Variants of a minibinder against EEF1A lysine methyltransferase 2

The target was EEF1A lysine methyltransferase 2, taken as this sequence: MASTENTHAQNNSSAPCVEDDFTPSALGTKEYWDNAYRRELETYKDIGDVGEIWFGEGSMRRVIQWMQKQNIPLHVAILDIGMGNGVFLVELAKQGFTNLTGIDYSIASVELTRSILEGEDLTDIKVQEQDFLSLSPELKGFDMCIDKGTFDAISLSPEGQEMSKQRYVTSLRAALKPHGHFVITSCNWTKEQLLKIFSPGFDLVQELPTPRFQFAGVTGNSVTSLVLRKHS

The starting minibinder had 79 residues: SRIAEHRRRKAEAMLAEIRYQAKATAEREGLSGVTDEEIDDFARYLRENAEEINPLLFRRYLRLLIQKGRENTAALAAQ

Predicted complex (target, then binder):
């Protein structure tokens, strides 16, 4: 659903820039993502480049490695929330997972993903145009839901950020089976913040190790990756 | 290859944006510890060490540079 309002821009010029990480931006709008994926589709058709991998190939690999270490059965129902260019779906299929669904609210993302899947001869993966914030009765019964950057983008929406977070949590609970896993990779939210948002209905299973960056004596992580498990 | 060249151009464009925003921020905040050389070193570090440079990660990387500038400014004031 397209955004029509930006109501929460606040500046605190006397403090470190820490407090403005969630200022609404174009990255929270459907228009931005539609335009981005249309350009990605044109590039794919021209030179065969599938596009960028949000948070890098390492982030996908870490999730897959965790799944393999936990012996996640290959037939479990997996939902990729905000699939973008569909590269994560391709990688999961290459690892033998057979029950894959991807959604994105951008029709351009759907078109791009379908084109890439066709090129990989992986046309059995379910791909749908769907706004995850709009509760859908057909999106249910998943053993695992994966989010890589989509919750971050939703948090930047000019349309009532707190309402969007609440709708996301509601839709996530509806989509997952009891005891299902939610895997989230985020650059906007700390572990503590994510746990506050999701904890009332989820337990932390594991924080996945992420690369540390060091520059001039300052350290940090580029992303936070958590595995949560839904209550009964 | 054409794919590698395309991805290189996108990466260079994002690094140029990081340089521009870092310079603007350092000027706006009066950070004496953030020089053009440090900004260039930061951009080189990102190119060599980041798995992906994208708009969401831009803000996190810029915070690291600003934090360093504040630490340097504080250290100079303590001398």
């Amino acid at each position: 659903m397209a955004s029509t309002e930006n109501t929460h821009a606040q500046n605190n010029s006397s403090a470190p820039c820490v407090e403005d990480d969630f200022t609404p931006s174009a990255l929270g709008t459907k228009e931005y993502w539609d335009n981005a994926y249309r350009r990605e589709l044109e590039t794919y058709k021209d030179i065969g480049d599938v596009g960028e991998i949000w948070f890098g190939e390492g982030s996908m690999r870490r999730v897959i490695q965790w799944m393999q270490k936990q012996n996640i059965p290959l037939h479990v129902a997996i939902l990729d929330i905000g699939m973008g260019n569909g590269v994560f779906l391709v990688e999961l299929a290459k690892q033998g997972f057979t029950n894959l669904t991807g959604i994105d609210y951008s029709i351009a993302s759907v078109e791009l993903t379908r084109s890439i899947l066709e090129g990989e001869d992986l046309t059995d993966i379910k791909v749908q145009e769907q706004d995850f914030l709009s509760l859908s009765p057909e999106l249910k019964g998943f053993d695992m839901c994966i989010d890589k950057g989509t919750f971050d983008a939703i948090s930047l929406s000019p349309e009532g950020q707190e309402m969007s977070k609440q709708r996301y949590v509601t839709s996530l609970r509806a989509a997952l089976k009891p005891h299902g896993h939610f895997v989230i990779t985020s650059c906007n939210w700390t572990k503590e913040q994510l746990l506050k948002i999701f904890s009332p209905g989820f337990d932390l299973v594991q924080e996945l190790p992420t690369p540390r960056f060091q520059f001039a004596g300052v350290t940090g992580n580029s992303v936070t990756s958590l595995v949560l498990r839904k209550h009964s | 290859s054409r794919i590698a060249e395309h991805r290189r151009r996108k990466a260079e464009a994002m690094l140029a944006e990081i340089r521009y925003q870092a310079k603007a921020t350092a000027e706006r905040e009066g950070l004496s510890g953030v020089t053009d050389e440090e900004i260039d070193d930061f951009a080189r570090y990102l190119r060599e060490n980041a798995e992906e440079i994208n708009p969401l990660l831009f803000r996190r990387y810029l915070r690291l540079l600003i934090q360093k500038g504040r630490e340097n400014t504080a250290a100079l004031a303590a001398q």

Binder helix 1 lay against an acidic stretch of the target, with E40, D46 and D49 surrounding I47. Helix 2 covered target F213 and F215, while helix 3 reached target W54, F55, C187 and S222. All structures and effects described here were predicted and assessed at the interface by computation, not measured. Each mutant was compared with its parent, the best design up to that point.

The first mutant changed H to Y at position 6 and R to S at position 60. H6 had rested on target T43 and I47, and R60 had hydrogen-bonded to the backbone of target C187, N221 and S222. Predicted binding was weaker. The binder could not be placed reliably, and the two edits' effects could not be separated.

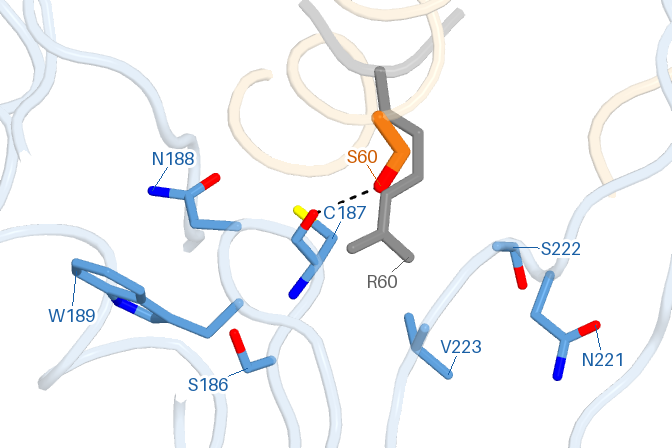
R to S at position 60 near target C187, N221 and S222, with the old side chain gray, the new one orange and target residues blue. These views use one predicted model apiece and draw its polar contacts as dashes; the text counts only contacts that most of the models share.

Next came S to P at position 32, a loop site without lasting target contact, and R to K at position 60. The modelled interface improved greatly, and this became the parent. Lysine kept arginine's backbone partners, the binder shifted, and its L56, R59 and Y61 reached target D152, L156 and S222, respectively. A smaller cationic group or a stiffer loop may have helped.

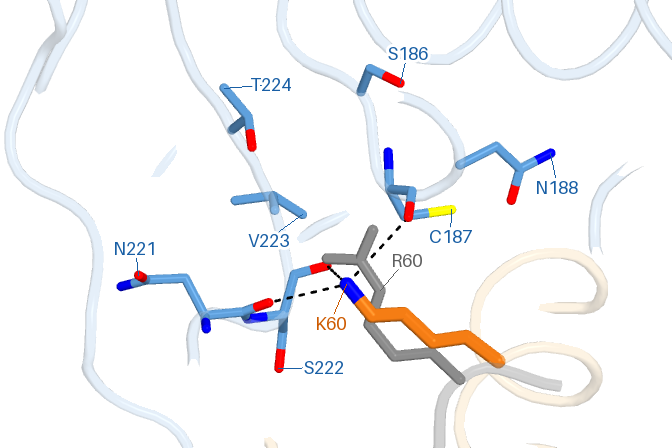
R to K at position 60, with target C187, N221 and S222.

F to M at position 58 replaced a helix 3 residue with no regular target partner. Predicted binding was essentially unchanged, and the parent stayed. Methionine found no partner either.

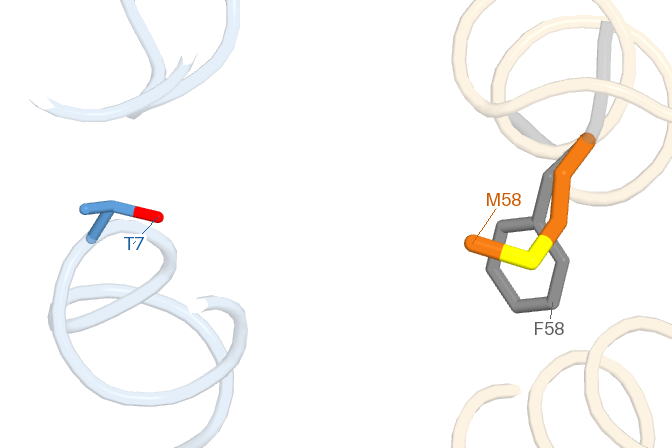
F to M at position 58, with target T7.

In helix 1, R to H at position 2 was paired with E to K at position 17. R2 had formed a salt bridge with target D46 and leaned on I47, while E17 had no steady contact. The mutant underperformed badly in silico. Histidine only grazed target I47, and the binder moved. The lost salt bridge was a plausible cause, though the charge reversal at 17 may have contributed.

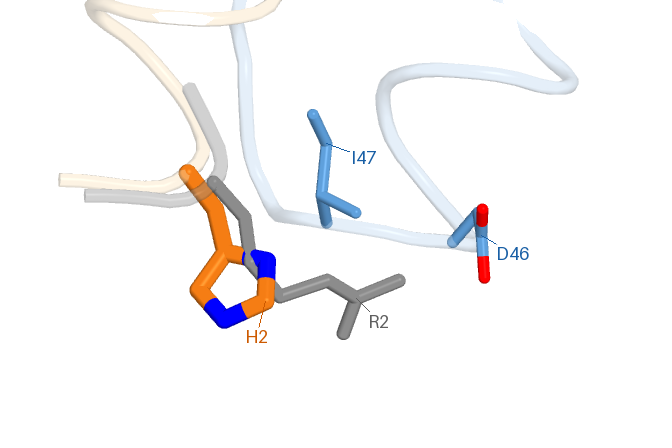
R to H at position 2, with target D46 and I47.

R to Y at position 59 replaced an arginine that bonded to the backbone of target T23 and touched L156. The modelled interface deteriorated sharply. Tyrosine kept only the L156 contact, and binder Y61 lost its hydrogen bond to target S222. The bulky ring may have disturbed the seating of helix 3.

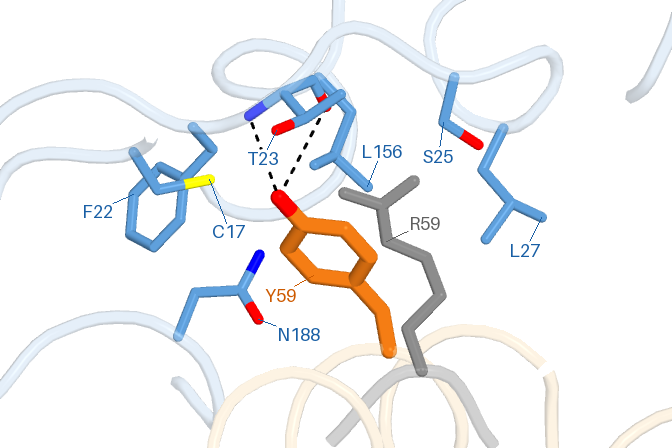
R to Y at position 59, with target T23 and L156.

I to G at position 18 removed a helix 1 side chain that did not consistently touch the target. Predicted binding was stronger, and the edit was kept. The binder resettled, bringing its L56 against target L27 and its Y61 against target F215, while its Y45 left target Q214. Glycine usually destabilizes helices, and the benefit was presumably indirect.

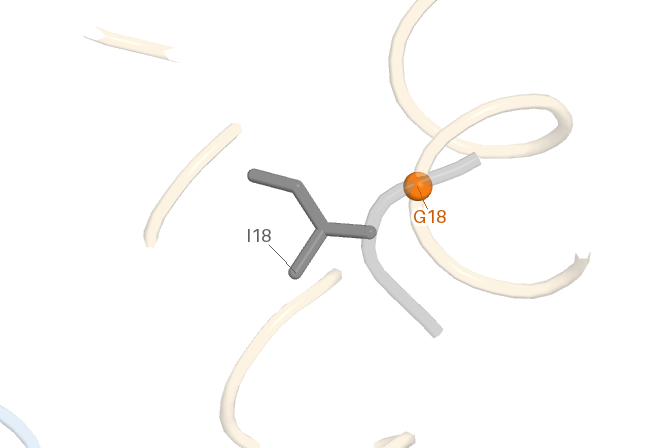
I to G at position 18, with no target residue close enough to draw.

Another mutant changed H to M at position 6, over target T43 and I47. It outperformed the parent in silico and replaced it. Methionine kept both contacts and added target D49, although binder K10 lost its salt bridge to target E40. A flexible nonpolar chain may have fitted well around I47.

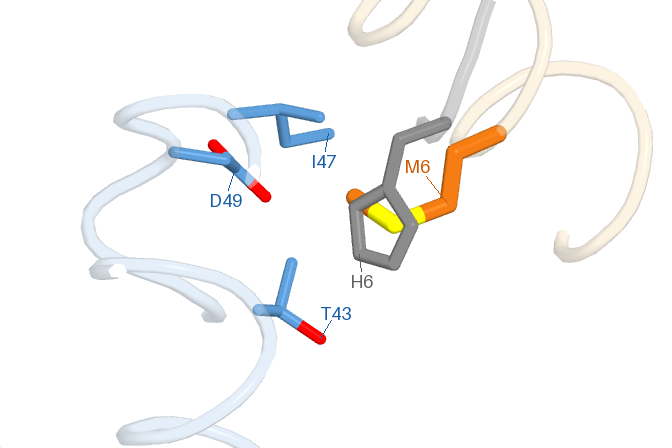
H to M at position 6, with target T43, I47 and D49.

M to H at position 6 then reversed that edit, alongside E to M at position 38, where helix 2 met target A216. The modelled interface improved, and both edits were carried forward. H6 gave up target D49, M38 stayed on target A216, and binder K10 bridged to target E40 and E52. Only M38 distinguished this design from the earlier parent with H6 and G18, suggesting that methionine suited the small nonpolar A216 better than glutamate did.

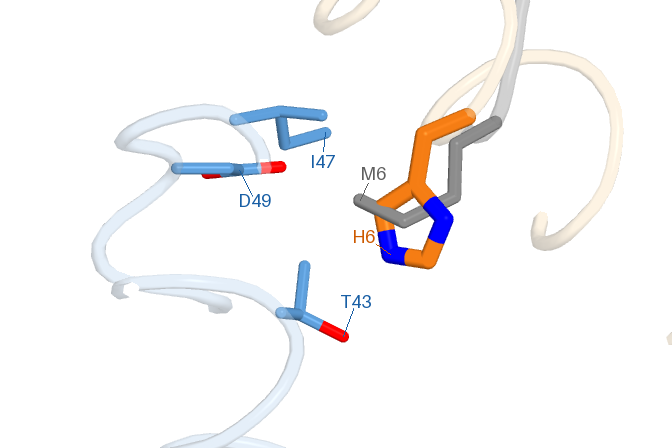
M to H at position 6, with target T43, I47 and D49.

Q to L at position 21 altered a helix 1 residue with no persistent target contact. The mutant matched the parent in silico and was set aside. The binder shifted, but leucine remained unengaged.

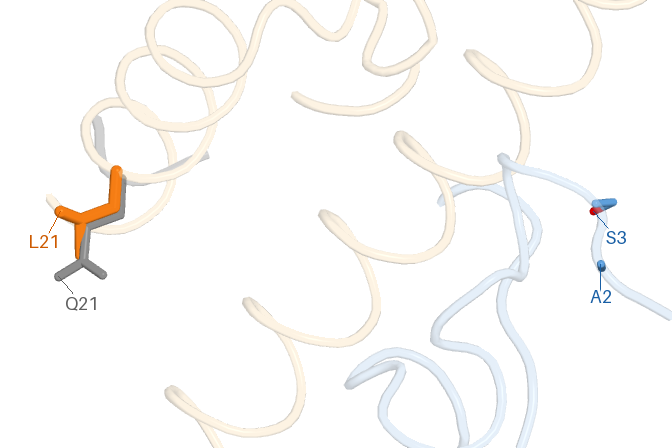
Q to L at position 21, with target A2 and S3.

F to V at position 42 shrank a helix 2 residue lying against target F215. The edit was expected to reduce affinity. Valine still touched F215, but probably covered it less fully than an aromatic ring.

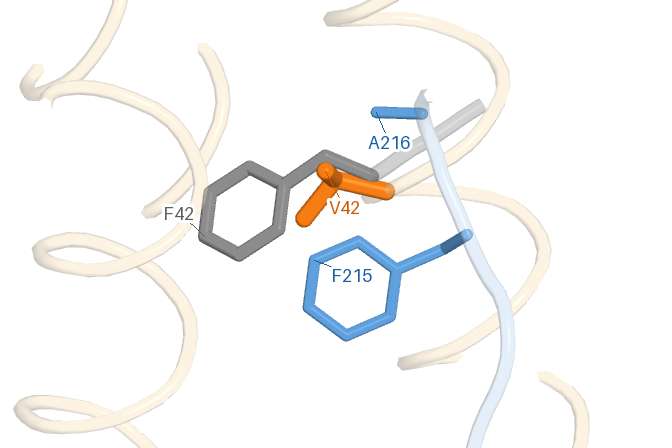
F to V at position 42, with target F215 and A216.

R to T at position 63 replaced a helix 3 arginine that had no firm target contact in this parent. Predicted binding held level, so R63 stayed. Threonine likewise made no lasting contact.

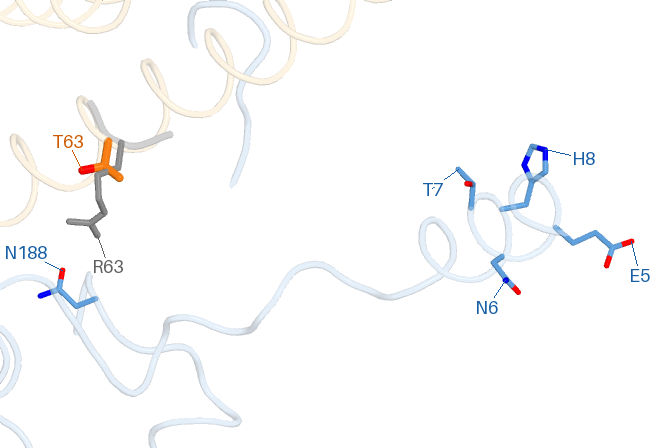
R to T at position 63, with target T7, H8 and N188.

P to V at position 32, in the noncontacting loop, accompanied R to Q at position 59, the partner of target T23 and L156. The modelled interface was about as good as before, and neither edit was kept. The binder shifted and glutamine settled on target L27, suggesting that the bond to T23 was dispensable.

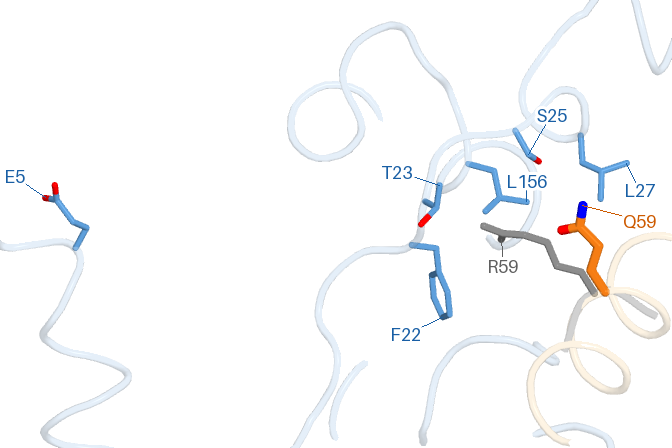
R to Q at position 59, with target T23, L27 and L156.

R to S at position 59 cut the same side chain back further. Predicted affinity hardly moved, and the parent stood. Serine merely brushed target L27, while binder R63 gained a hydrogen bond to target N188. Tyrosine's earlier penalty therefore looked like a matter of shape rather than lost charge, although its parent was different.

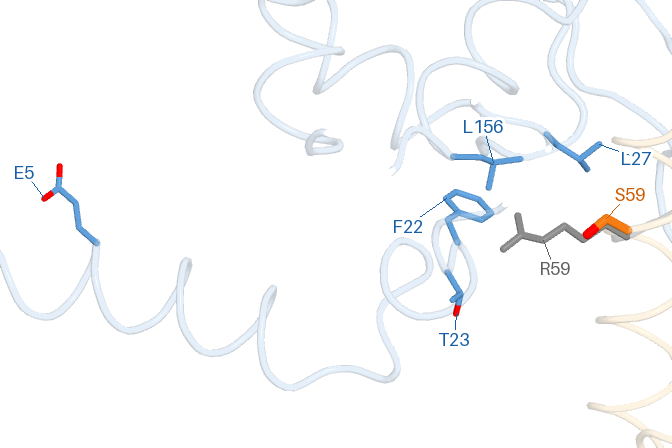
R to S at position 59, with target T23, L27 and L156.

R to A at position 28 came with E to G at position 51. R28 had no stable target partner, and E51 only skimmed target E52 and I53. The mutant performed like the parent in silico and was not retained. Neither position's contacts changed, consistent with peripheral roles.

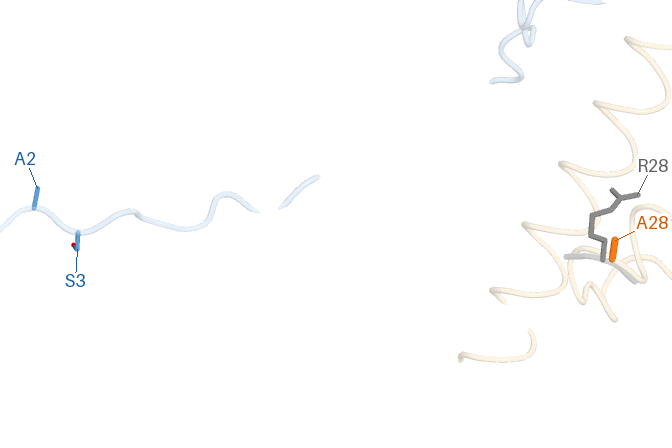
R to A at position 28, with target A2 and S3.

Y to E at position 20, which lacked steady target contact, was combined with M to V at position 38, which sat on target A216. Predicted binding was much weaker. Valine lost A216 and scarcely reached target F215. It may have been too short, but replacing Y20 could also have unsettled the binder's fold.

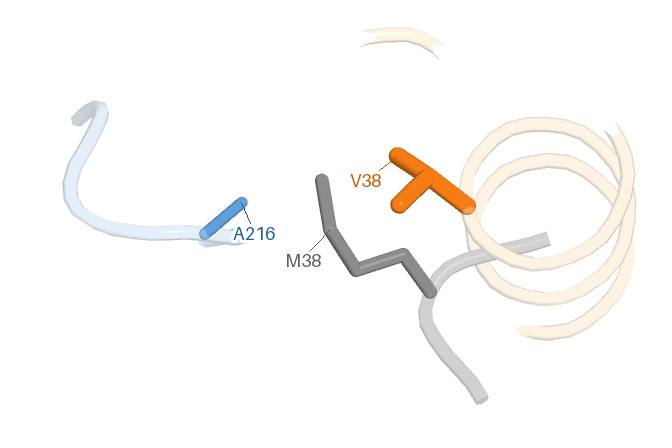
M to V at position 38, with target A216.

E to V at position 51 revisited the glancing contact with target E52 and I53. No appreciable change in affinity was predicted, and E51 remained. Valine lay against target I53 and their backbones hydrogen-bonded, so the contacts did not explain the lack of gain.

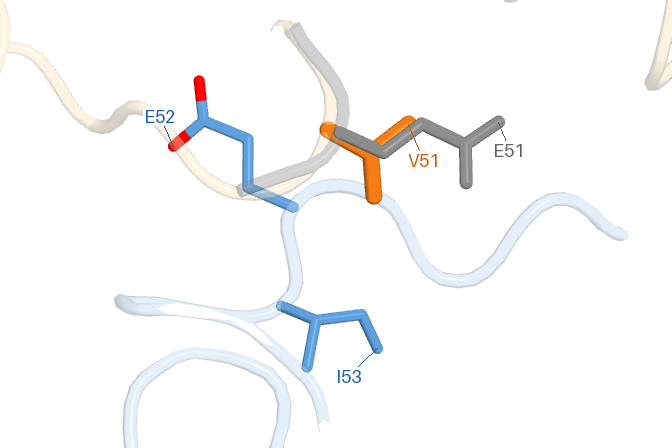
E to V at position 51, with target E52 and I53.

D to Y at position 41 replaced a helix 2 aspartate that touched target F215 and A216 and bonded to the latter's backbone. The modelled interface deteriorated. Tyrosine kept only the packing against A216, suggesting that a short hydrogen-bond acceptor suited this loop better.

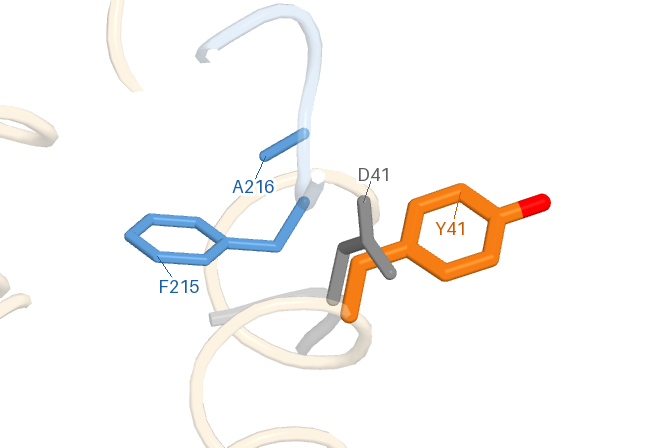
D to Y at position 41, with target F215 and A216.

F to V at position 42, against target F215, was also tried with L to Y at position 64, against target F213 and V218. The pair was expected to reduce affinity substantially. Both positions kept their partners, but the binder shifted, losing its salt bridge to target E52 and its backbone bond to target F55. Since V42 alone cost less, tyrosine probably added to the penalty, perhaps through crowding.

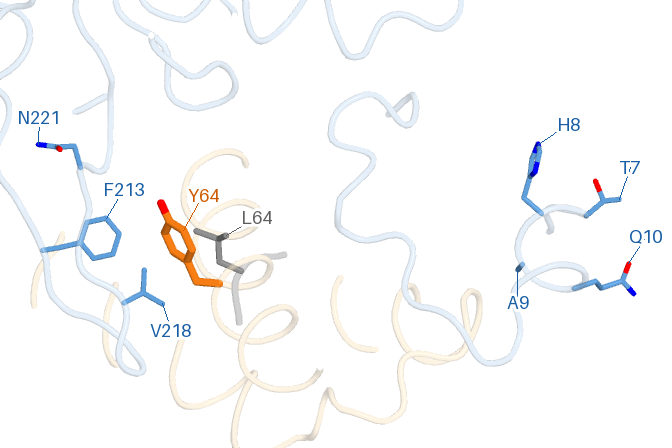
L to Y at position 64, with target F213, V218 and N221.

The best design overall carried G18, P32, M38 and K60, and far outperformed the start in silico: SRIAEHRRRKAEAMLAEGRYQAKATAEREGLPGVTDEMIDDFARYLRENAEEINPLLFRKYLRLLIQKGRENTAALAAQ

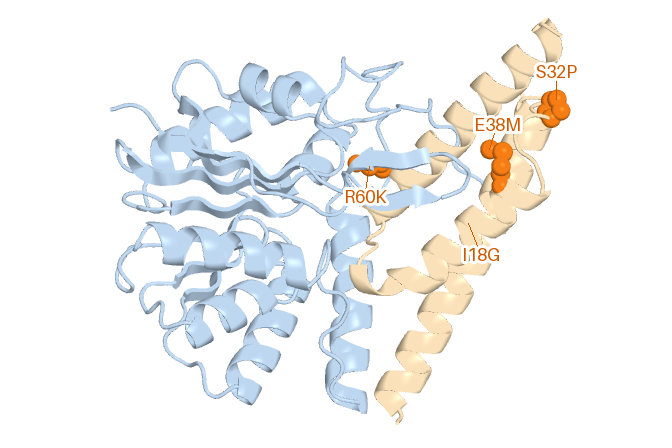
The final complex, with the target pale blue, the binder pale orange and side chains that differ from the start as orange spheres.

Against this target, the predictions favored basic binder residues at 2, 7 and 10 facing the acidic stretch, with histidine or methionine at 6. Around target F213 to V218, they favored methionine at 38, aspartate at 41, phenylalanine at 42 and leucine at 64. Binder Y45 and Y61 completed that patch, and binder P55, L56 and L57 covered target L27, W33, W54 and F55, though these binder positions were never varied. Position 60 appeared to want a long cationic donor to the target backbone, lysine in the best design, while 59 tolerated smaller polar residues. The predictions argued against tyrosine at 41, 59 or 64 and valine at 42 and, less certainly because those edits came in pairs, against histidine at 2, valine at 38 and serine at 60.